# Substitutions in a helical minibinder against a MazF family protein

The target is a MazF family protein from Pseudomonadota, annotated as a transcriptional regulator. Its binding site spans strands, helices and loops, with a largely hydrophobic centre and charged edges.

Target sequence: MERLIRGGIHLARLDPAKGAEIGKLRPVALLSAPEILEIDSPLLFVCPLSSRSEPRYASLHVPLSPRDDLKAESFALVEHCRAISRTRLCGPPIARLTESEIEVVLHRLMRLVGL

The binder was a 74-residue miniprotein that lay across this site with two helices.

Starting sequence: NEEGLSEFDREYLREAREQKKENREFEKLARRMVREYAANPESTPRQKRKARLVLEQMLAAKRVAAVMRRIRLS

Predicted complex (target, then binder):
């Protein structure tokens, strides 16, 4: 298992799989604290990415330029942050958030939840 | 209600509901682990810390999810 690093962008199965079917894969950015990643937590806190930015939540969306295997402009959807099972991650990281991008995402998340 | 939600929101809420069910089962497991390690004097500090951190992450994620759901459905 490849080591997980905060800010790493991975493809993940966010919908339920049925039988041997593999669900739709979506990019997510890892937000779990490094301490949580170091203990191999079975649950990860992630921020899904999308190529679309819905106007209703645009102020929460953090734009990400293309990089590495993230081929198109994408948006970190802060209002969709959630916990997922580690087993939903598929494959090695395809890209990574910069440190400043991690800070922006976390700051918007904290404001959204009242911290 | 669903009539006021975009396809964007409906898709993500459906995914979140399925993940929420799974996460409730993990929360039960994490709470059992914390209780089990607390009751066992042979448990190492590392084991106790690991169990606590998993539970704390799950509880924090649960709180965040509740806030975000209210924003979408309000």
């Amino acid at each position: 298992m490849e080591r997980l690093i905060r800010g790493g962008i991975h493809l993940a199965r966010l919908d339920p799989a049925k039988g041997a079917e593999i669900g739709k894969l979506r990019p997510v950015a890892l937000l779990s604290a490094p301490e949580i990643l170091e203990i191999d937590s079975p649950l990860l806190f992630v921020c899904p990415l999308s190529s679309r930015s819905e106007p209703r939540y645009a102020s929460l969306h953090v734009p990400l330029s293309p990089r590495d295997d993230l081929k198109a402009e994408s948006f970190a959807l802060v209002e969709h942050c959630r916990a997922i099972s580690r087993t939903r991650l598929c494959g090695p990281p395809i890209a990574r958030l910069t440190e400043s991008e991690i800070e922006v995402v976390l700051h918007r998340l904290m404001r959204l939840v009242g911290l | 209600n669903e009539e006021g939600l975009s396809e964007f929101d409906r898709e993500y809420l459906r995914e979140a509901r399925e993940q929420k069910k799974e996460n409730r089962e993990f929360e039960k497991l994490a709470r059992r682990m914390v209780r089990e390690y607390a009751a066992n004097p042979e448990s190492t500090p590392r084991q106790k810390r690991k169990a606590r951190l998993v539970l704390e992450q799950m509880l924090a994620a649960k709180r965040v999810a509740a806030v975000m759901r209210r924003i979408r459905l309000s």

All structures and binding outcomes described here were computed, not measured. Each mutant was made from, and compared with, the best binder so far, called the template.

## Helix 2 and the centre of the site

The first mutant changed alanine 60 to leucine in helix 2, where alanine had no stable contact with the target. The substitution was expected to enhance affinity, and the mutant became the template. Leu60 reached target Phe45, Leu109, Met110 and Val113, probably covering hydrophobic surface that a methyl group had left exposed.

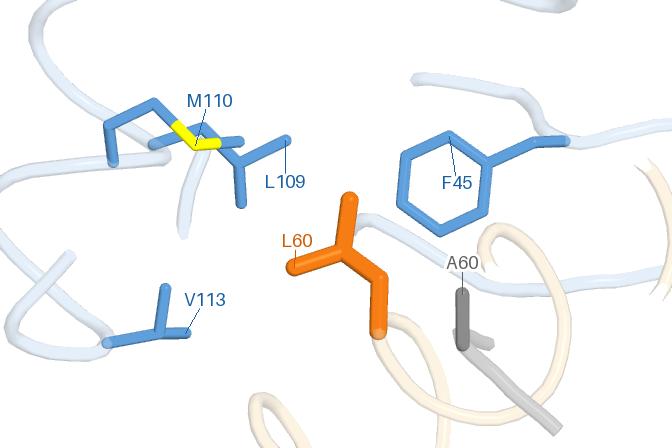
Alanine 60 to leucine, with the old side chain gray, the new one orange, and target Phe45, Leu109, Met110 and Val113 blue. Each close-up shows one of several predicted models, with close polar atoms joined by dashes; the description keeps to bonds found in a majority of the models.

Binder Gln57 hydrogen-bonded to target Ser32 and the Leu43 backbone, and touched Phe45. Changing glutamine 57 to phenylalanine was expected to reduce affinity sharply. No reliable binding pose emerged, possibly because a bulky ring could neither fit this polar spot nor satisfy its hydrogen bonds.

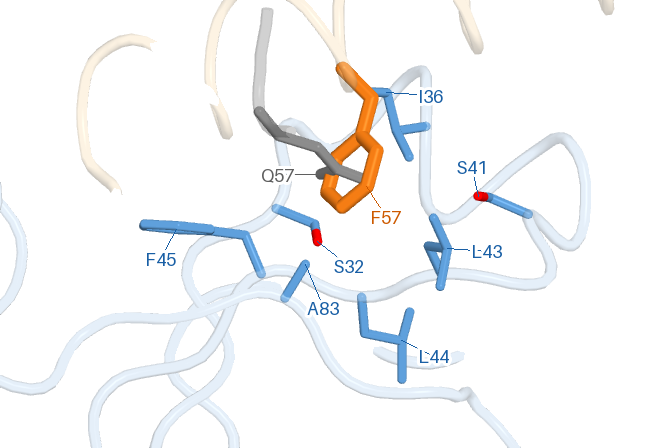
Glutamine 57 to phenylalanine, near target Ser32, Leu43 and Phe45.

A double mutant combined glutamine 57 to glutamate with tyrosine 12 to phenylalanine, at a helix 1 position touching target Pro48 and His80. The pair was expected to reduce affinity and was dropped. Glu57 hydrogen-bonded to target Ser32 and the Ala33 backbone, while Phe12 lay against target Arg26, Leu77 and His80. Their effects could not be separated.

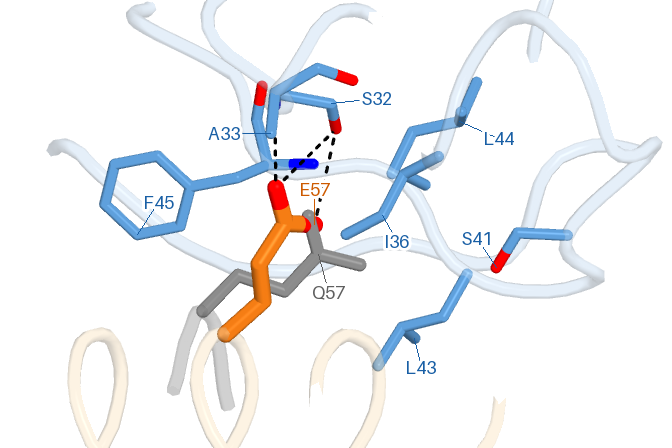
Glutamine 57 to glutamate, near target Ser32, Ala33, Ile36 and Phe45.

Binder Val64 touched target Glu79. With valine 64 to isoleucine, affinity was expected to stay about the same, so valine remained. Ile64 added contacts with target Phe45, Cys81 and Leu109, perhaps offset by binder Ala61 losing target Ala83.

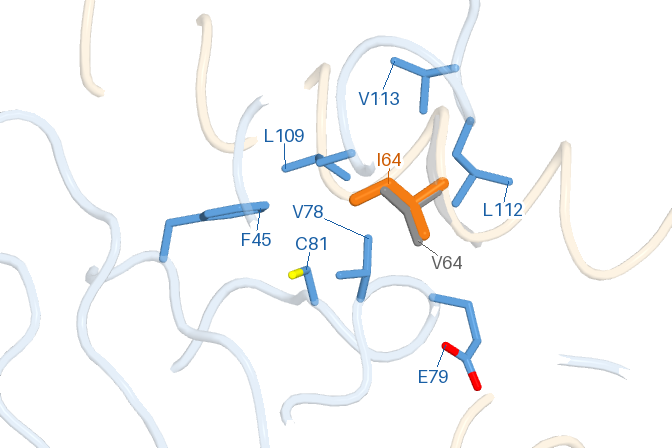
Valine 64 to isoleucine, among target Phe45, Glu79, Cys81 and Leu109.

Valine 64 to arginine was then paired with valine 54 to threonine, at a position resting on target Ile36. A large reduction in affinity was expected, and the binder could not be placed with confidence. Adding charge and polarity to a mostly hydrophobic face was a plausible cause, though neither substitution was tested alone.

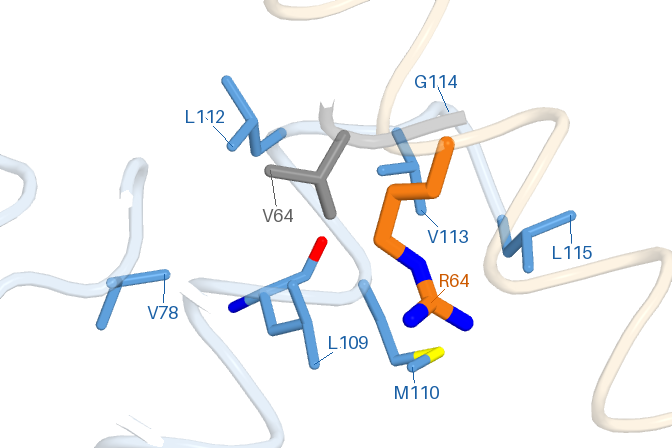
Valine 64 to arginine, with the mutant laid onto the template's pose near target Leu109, Leu112 and Val113.

## The periphery and the hydrophobic patch

Arginine 14 to threonine altered a helix 1 residue with no persistent target partner. Predicted affinity was essentially unchanged, and the template stood. Thr14 likewise made no lasting contact, consistent with a position outside the interface.

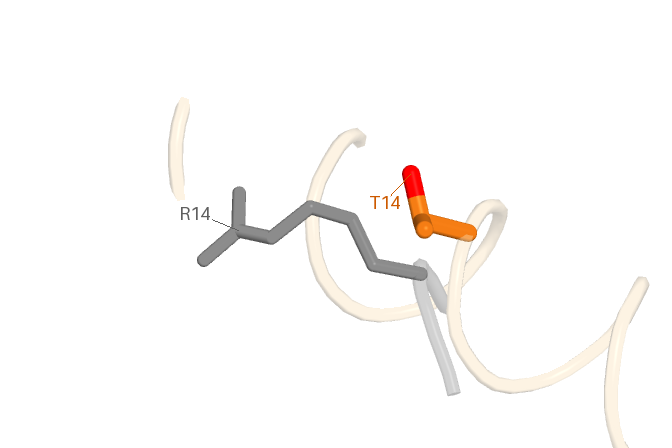
Arginine 14 to threonine, with the old binder laid onto the new pose and no target residue close enough to draw.

Near the start of helix 2, binder Arg46 formed a salt bridge with target Glu38. Arginine 46 to glycine was expected to enhance affinity and was carried forward. Glycine gave up the bridge and gained no partner, so the contacts did not explain the improvement.

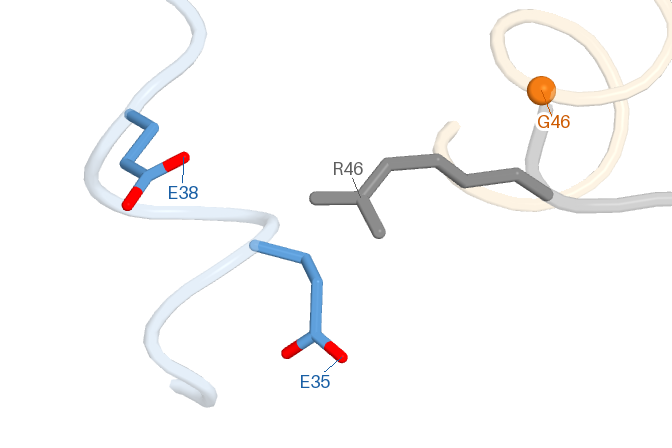
Arginine 46 to glycine, beside target Glu35 and Glu38.

In this template, binder Val64 touched target Val113. Changing valine 64 to tryptophan was expected to reduce affinity greatly. The indole contacted target Phe45, Val78, Cys81 and neighbouring hydrophobic residues, but the pose shifted, and binder Phe26 and Leu29 lost packing on the target's strands. The ring was probably too large to fit without displacing the binder.

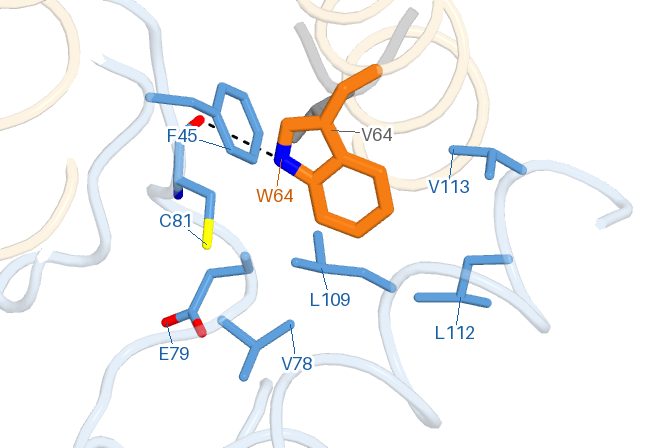
Valine 64 to tryptophan, among target Phe45, Val78, Cys81, Leu109, Leu112 and Val113.

## Helix 1 and the loop around target Glu54

Binder Phe8 rested against target Glu54. The substitution of phenylalanine 8 to tyrosine was expected to enhance affinity, and it entered the template. Tyr8 kept that contact, added target Tyr57, and hydrogen-bonded to target Glu79 and His80. Its hydroxyl probably anchored the ring in these polar surroundings.

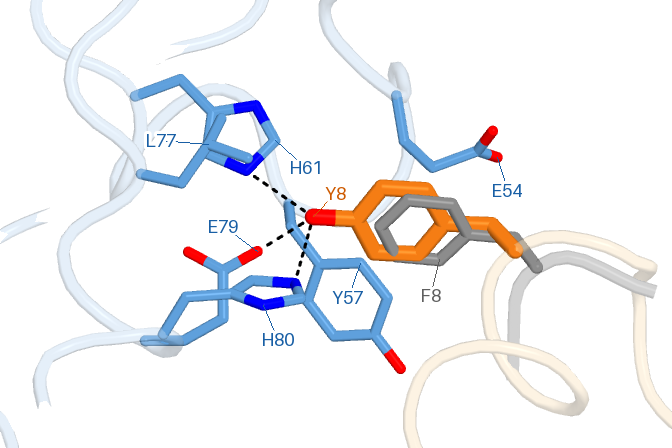
Phenylalanine 8 to tyrosine, with target Glu54, Tyr57, Glu79 and His80.

## Along the face of helix 2

Valine 67 to leucine lengthened a side chain touching target Leu112. This was expected to reduce affinity, and valine was retained. Leu67 reached nothing new, while binder Leu60 lost target Met110 and binder Val64 lost target Val113, suggesting that the extra bulk loosened nearby packing.

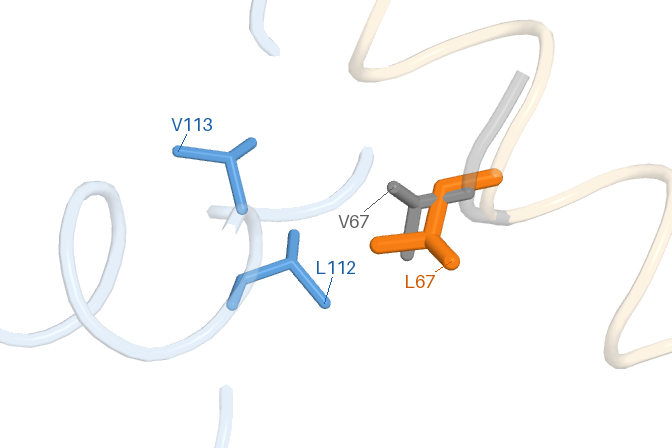
Valine 67 to leucine, beside target Leu112 and Val113.

Another mutant joined lysine 50 to asparagine with alanine 61 to isoleucine. Lys50 had touched target Glu35 and Ile39 and formed a salt bridge with Glu38; Ala61 had sat against target Phe45, Arg82 and Ala83. Reduced affinity was expected, so neither was kept. Asn50 lacked the bridge, Ile61 exchanged target Ala83 for Cys81, and binder Gln57 lost its bond to target Ser32. Crowding at position 61 was one possible cause.

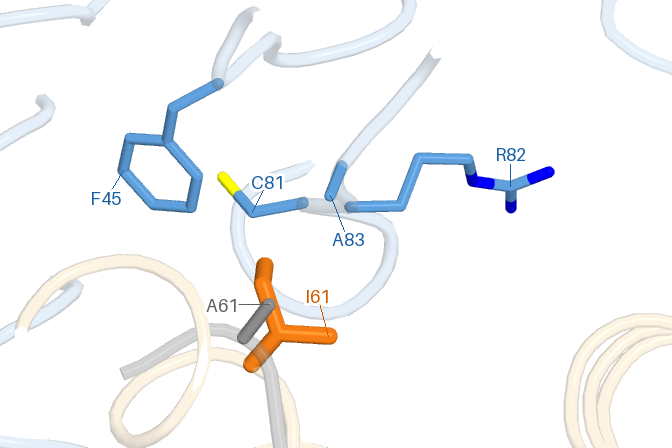
Alanine 61 to isoleucine, against target Phe45, Cys81, Arg82 and Ala83.

Lysine 50 to alanine was next combined with glutamine 57 to glutamate, where glutamine had bonded to target Ser32 and the Leu43 backbone. Together they were expected to enhance affinity, giving a new template. Ala50 still touched target Glu35 and Ile39, and Glu57 bonded to target Ser32 and the Ala33 backbone. Binder Gln47, Arg49 and Met58 also gained contacts. A carboxylate suits hydroxyl and backbone amide donors, but Glu57 had also appeared in a poorer mutant, so the credit belonged to the pair.

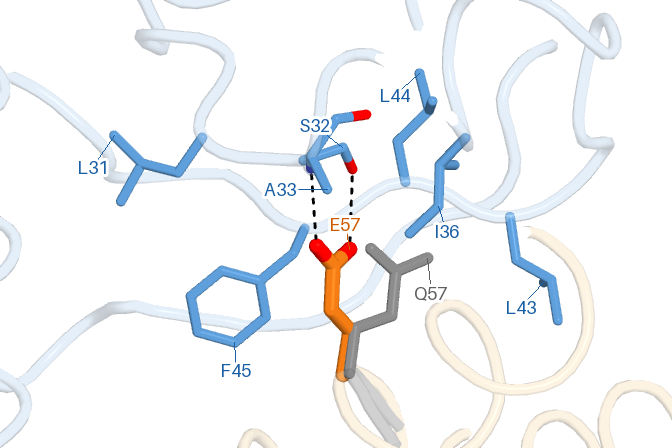
Glutamine 57 to glutamate, with target Ser32, Ala33, Ile36 and Phe45.

Glycine 46 to arginine restored the starting residue where glycine had no steady partner. Little change in affinity was expected, and glycine stayed. Arg46 formed salt bridges with target Glu35 and Glu38, which may have been too exposed to water to contribute much.

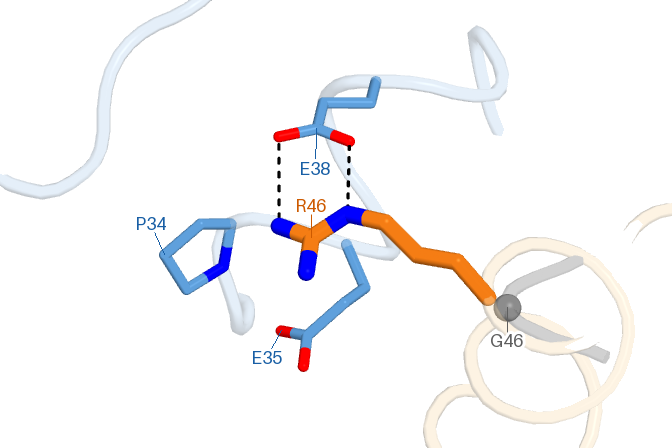
Glycine 46 to arginine, near target Pro34, Glu35 and Glu38.

## The polar edges of the site

Binder Asp9 formed a salt bridge with target Arg56 and a hydrogen bond with target Tyr57. Aspartate 9 to glutamate was expected to leave affinity much as it was, and was not adopted. Glu9 preserved both interactions, suggesting that either length of acidic side chain served.

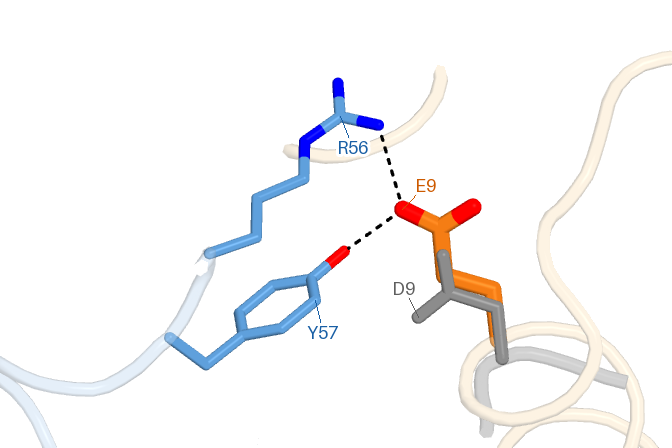
Aspartate 9 to glutamate, beside target Arg56 and Tyr57.

Asparagine 23 to valine and glutamine 47 to valine were made together. Asn23 had only grazed target Ala83, while Gln47 lay against target Ile39. Expected affinity hardly moved, leaving the template in place. Val47 kept its predecessor's contact and Val23 made no stable one, so neither amide appeared essential.

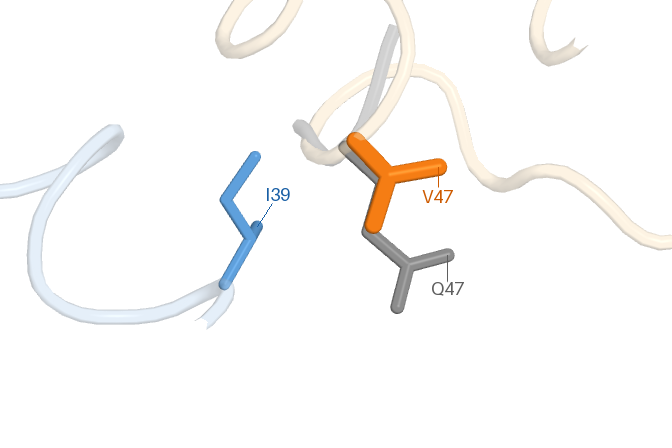
Glutamine 47 to valine, next to target Ile39.

At the end of helix 2, binder Arg72 lay against target Tyr57 and hydrogen-bonded to it. Arginine 72 to isoleucine was expected to enhance affinity and was kept. Ile72 only brushed that tyrosine, but binder Tyr12 and Val64 gained contacts with target Glu79, including a hydrogen bond from Tyr12 to its backbone. The benefit may have been indirect, although the same contacts had appeared with Glu9 without a gain.

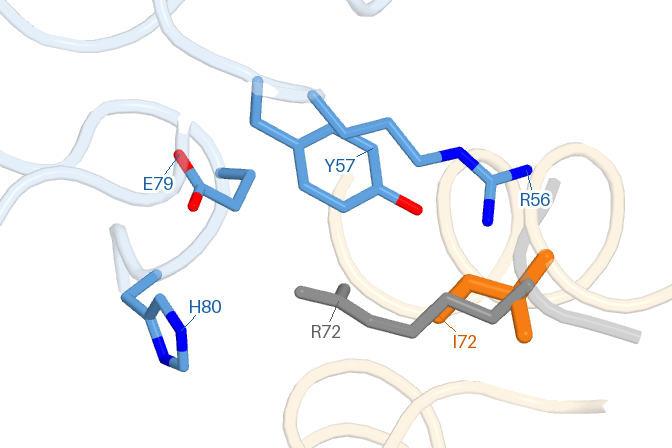
Arginine 72 to isoleucine, near target Arg56, Tyr57, Glu79 and His80.

Binder Tyr12 now touched target Glu79 and His80, besides making that backbone bond. For tyrosine 12 to tryptophan, comparable affinity was expected, and tyrosine remained. Trp12 retained the bond and the contact with target His80, so either hydrogen-bonding aromatic seemed adequate.

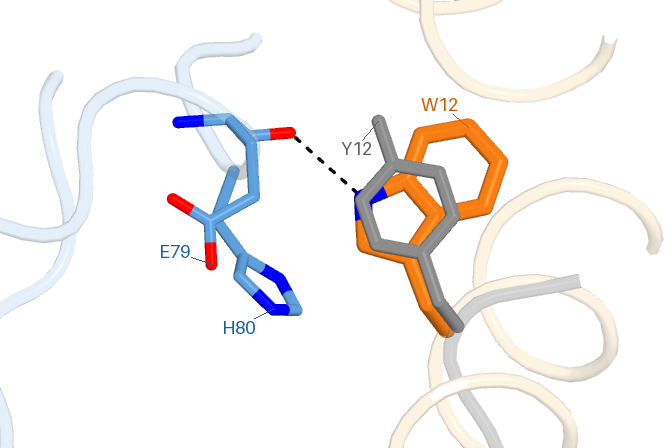
Tyrosine 12 to tryptophan, beside target Glu79 and His80.

## The whole interface

The best design carried Tyr8, Gly46, Ala50, Glu57, Leu60 and Ile72. Together these substitutions were expected to enhance affinity greatly over the start, and the interface was predicted with confidence.

Final sequence: NEEGLSEYDREYLREAREQKKENREFEKLARRMVREYAANPESTPGQKRAARLVLEEMLLAKRVAAVMRRIILS

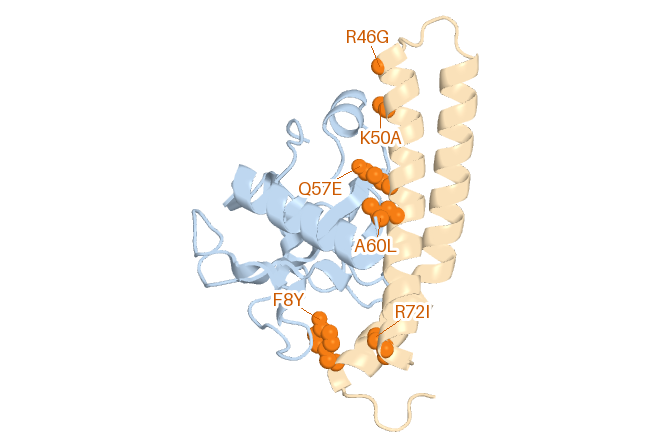
The final complex, with the target pale blue, the binder pale orange, and side chains that differ from the start as orange spheres.

The predictions favored a closely fitted hydrophobic face on helix 2. Leucine suited binder position 60, over target Phe45, Met110 and Val113, flanked by the binder's smaller Ala61, Val64 and Val67. Position 57 appeared to need a side chain that could hydrogen-bond to target Ser32, and did best as glutamate paired with Ala50.

On helix 1, the predictions favored tyrosine at 8 and accepted tyrosine or tryptophan at 12, both facing target Glu79 and His80. Either acidic residue at 9 paired with target Arg56, while binder Phe26, never varied, covered the target's strands. Arginine was dispensable at 46 and 72, where the best design had glycine and isoleucine.

The predictions disfavored added bulk in the form of phenylalanine at 57, tryptophan at 64 or leucine at 67. They also weighed against Thr54 with Arg64, Asn50 with Ile61, and Phe12 with Glu57, each judged only as a pair.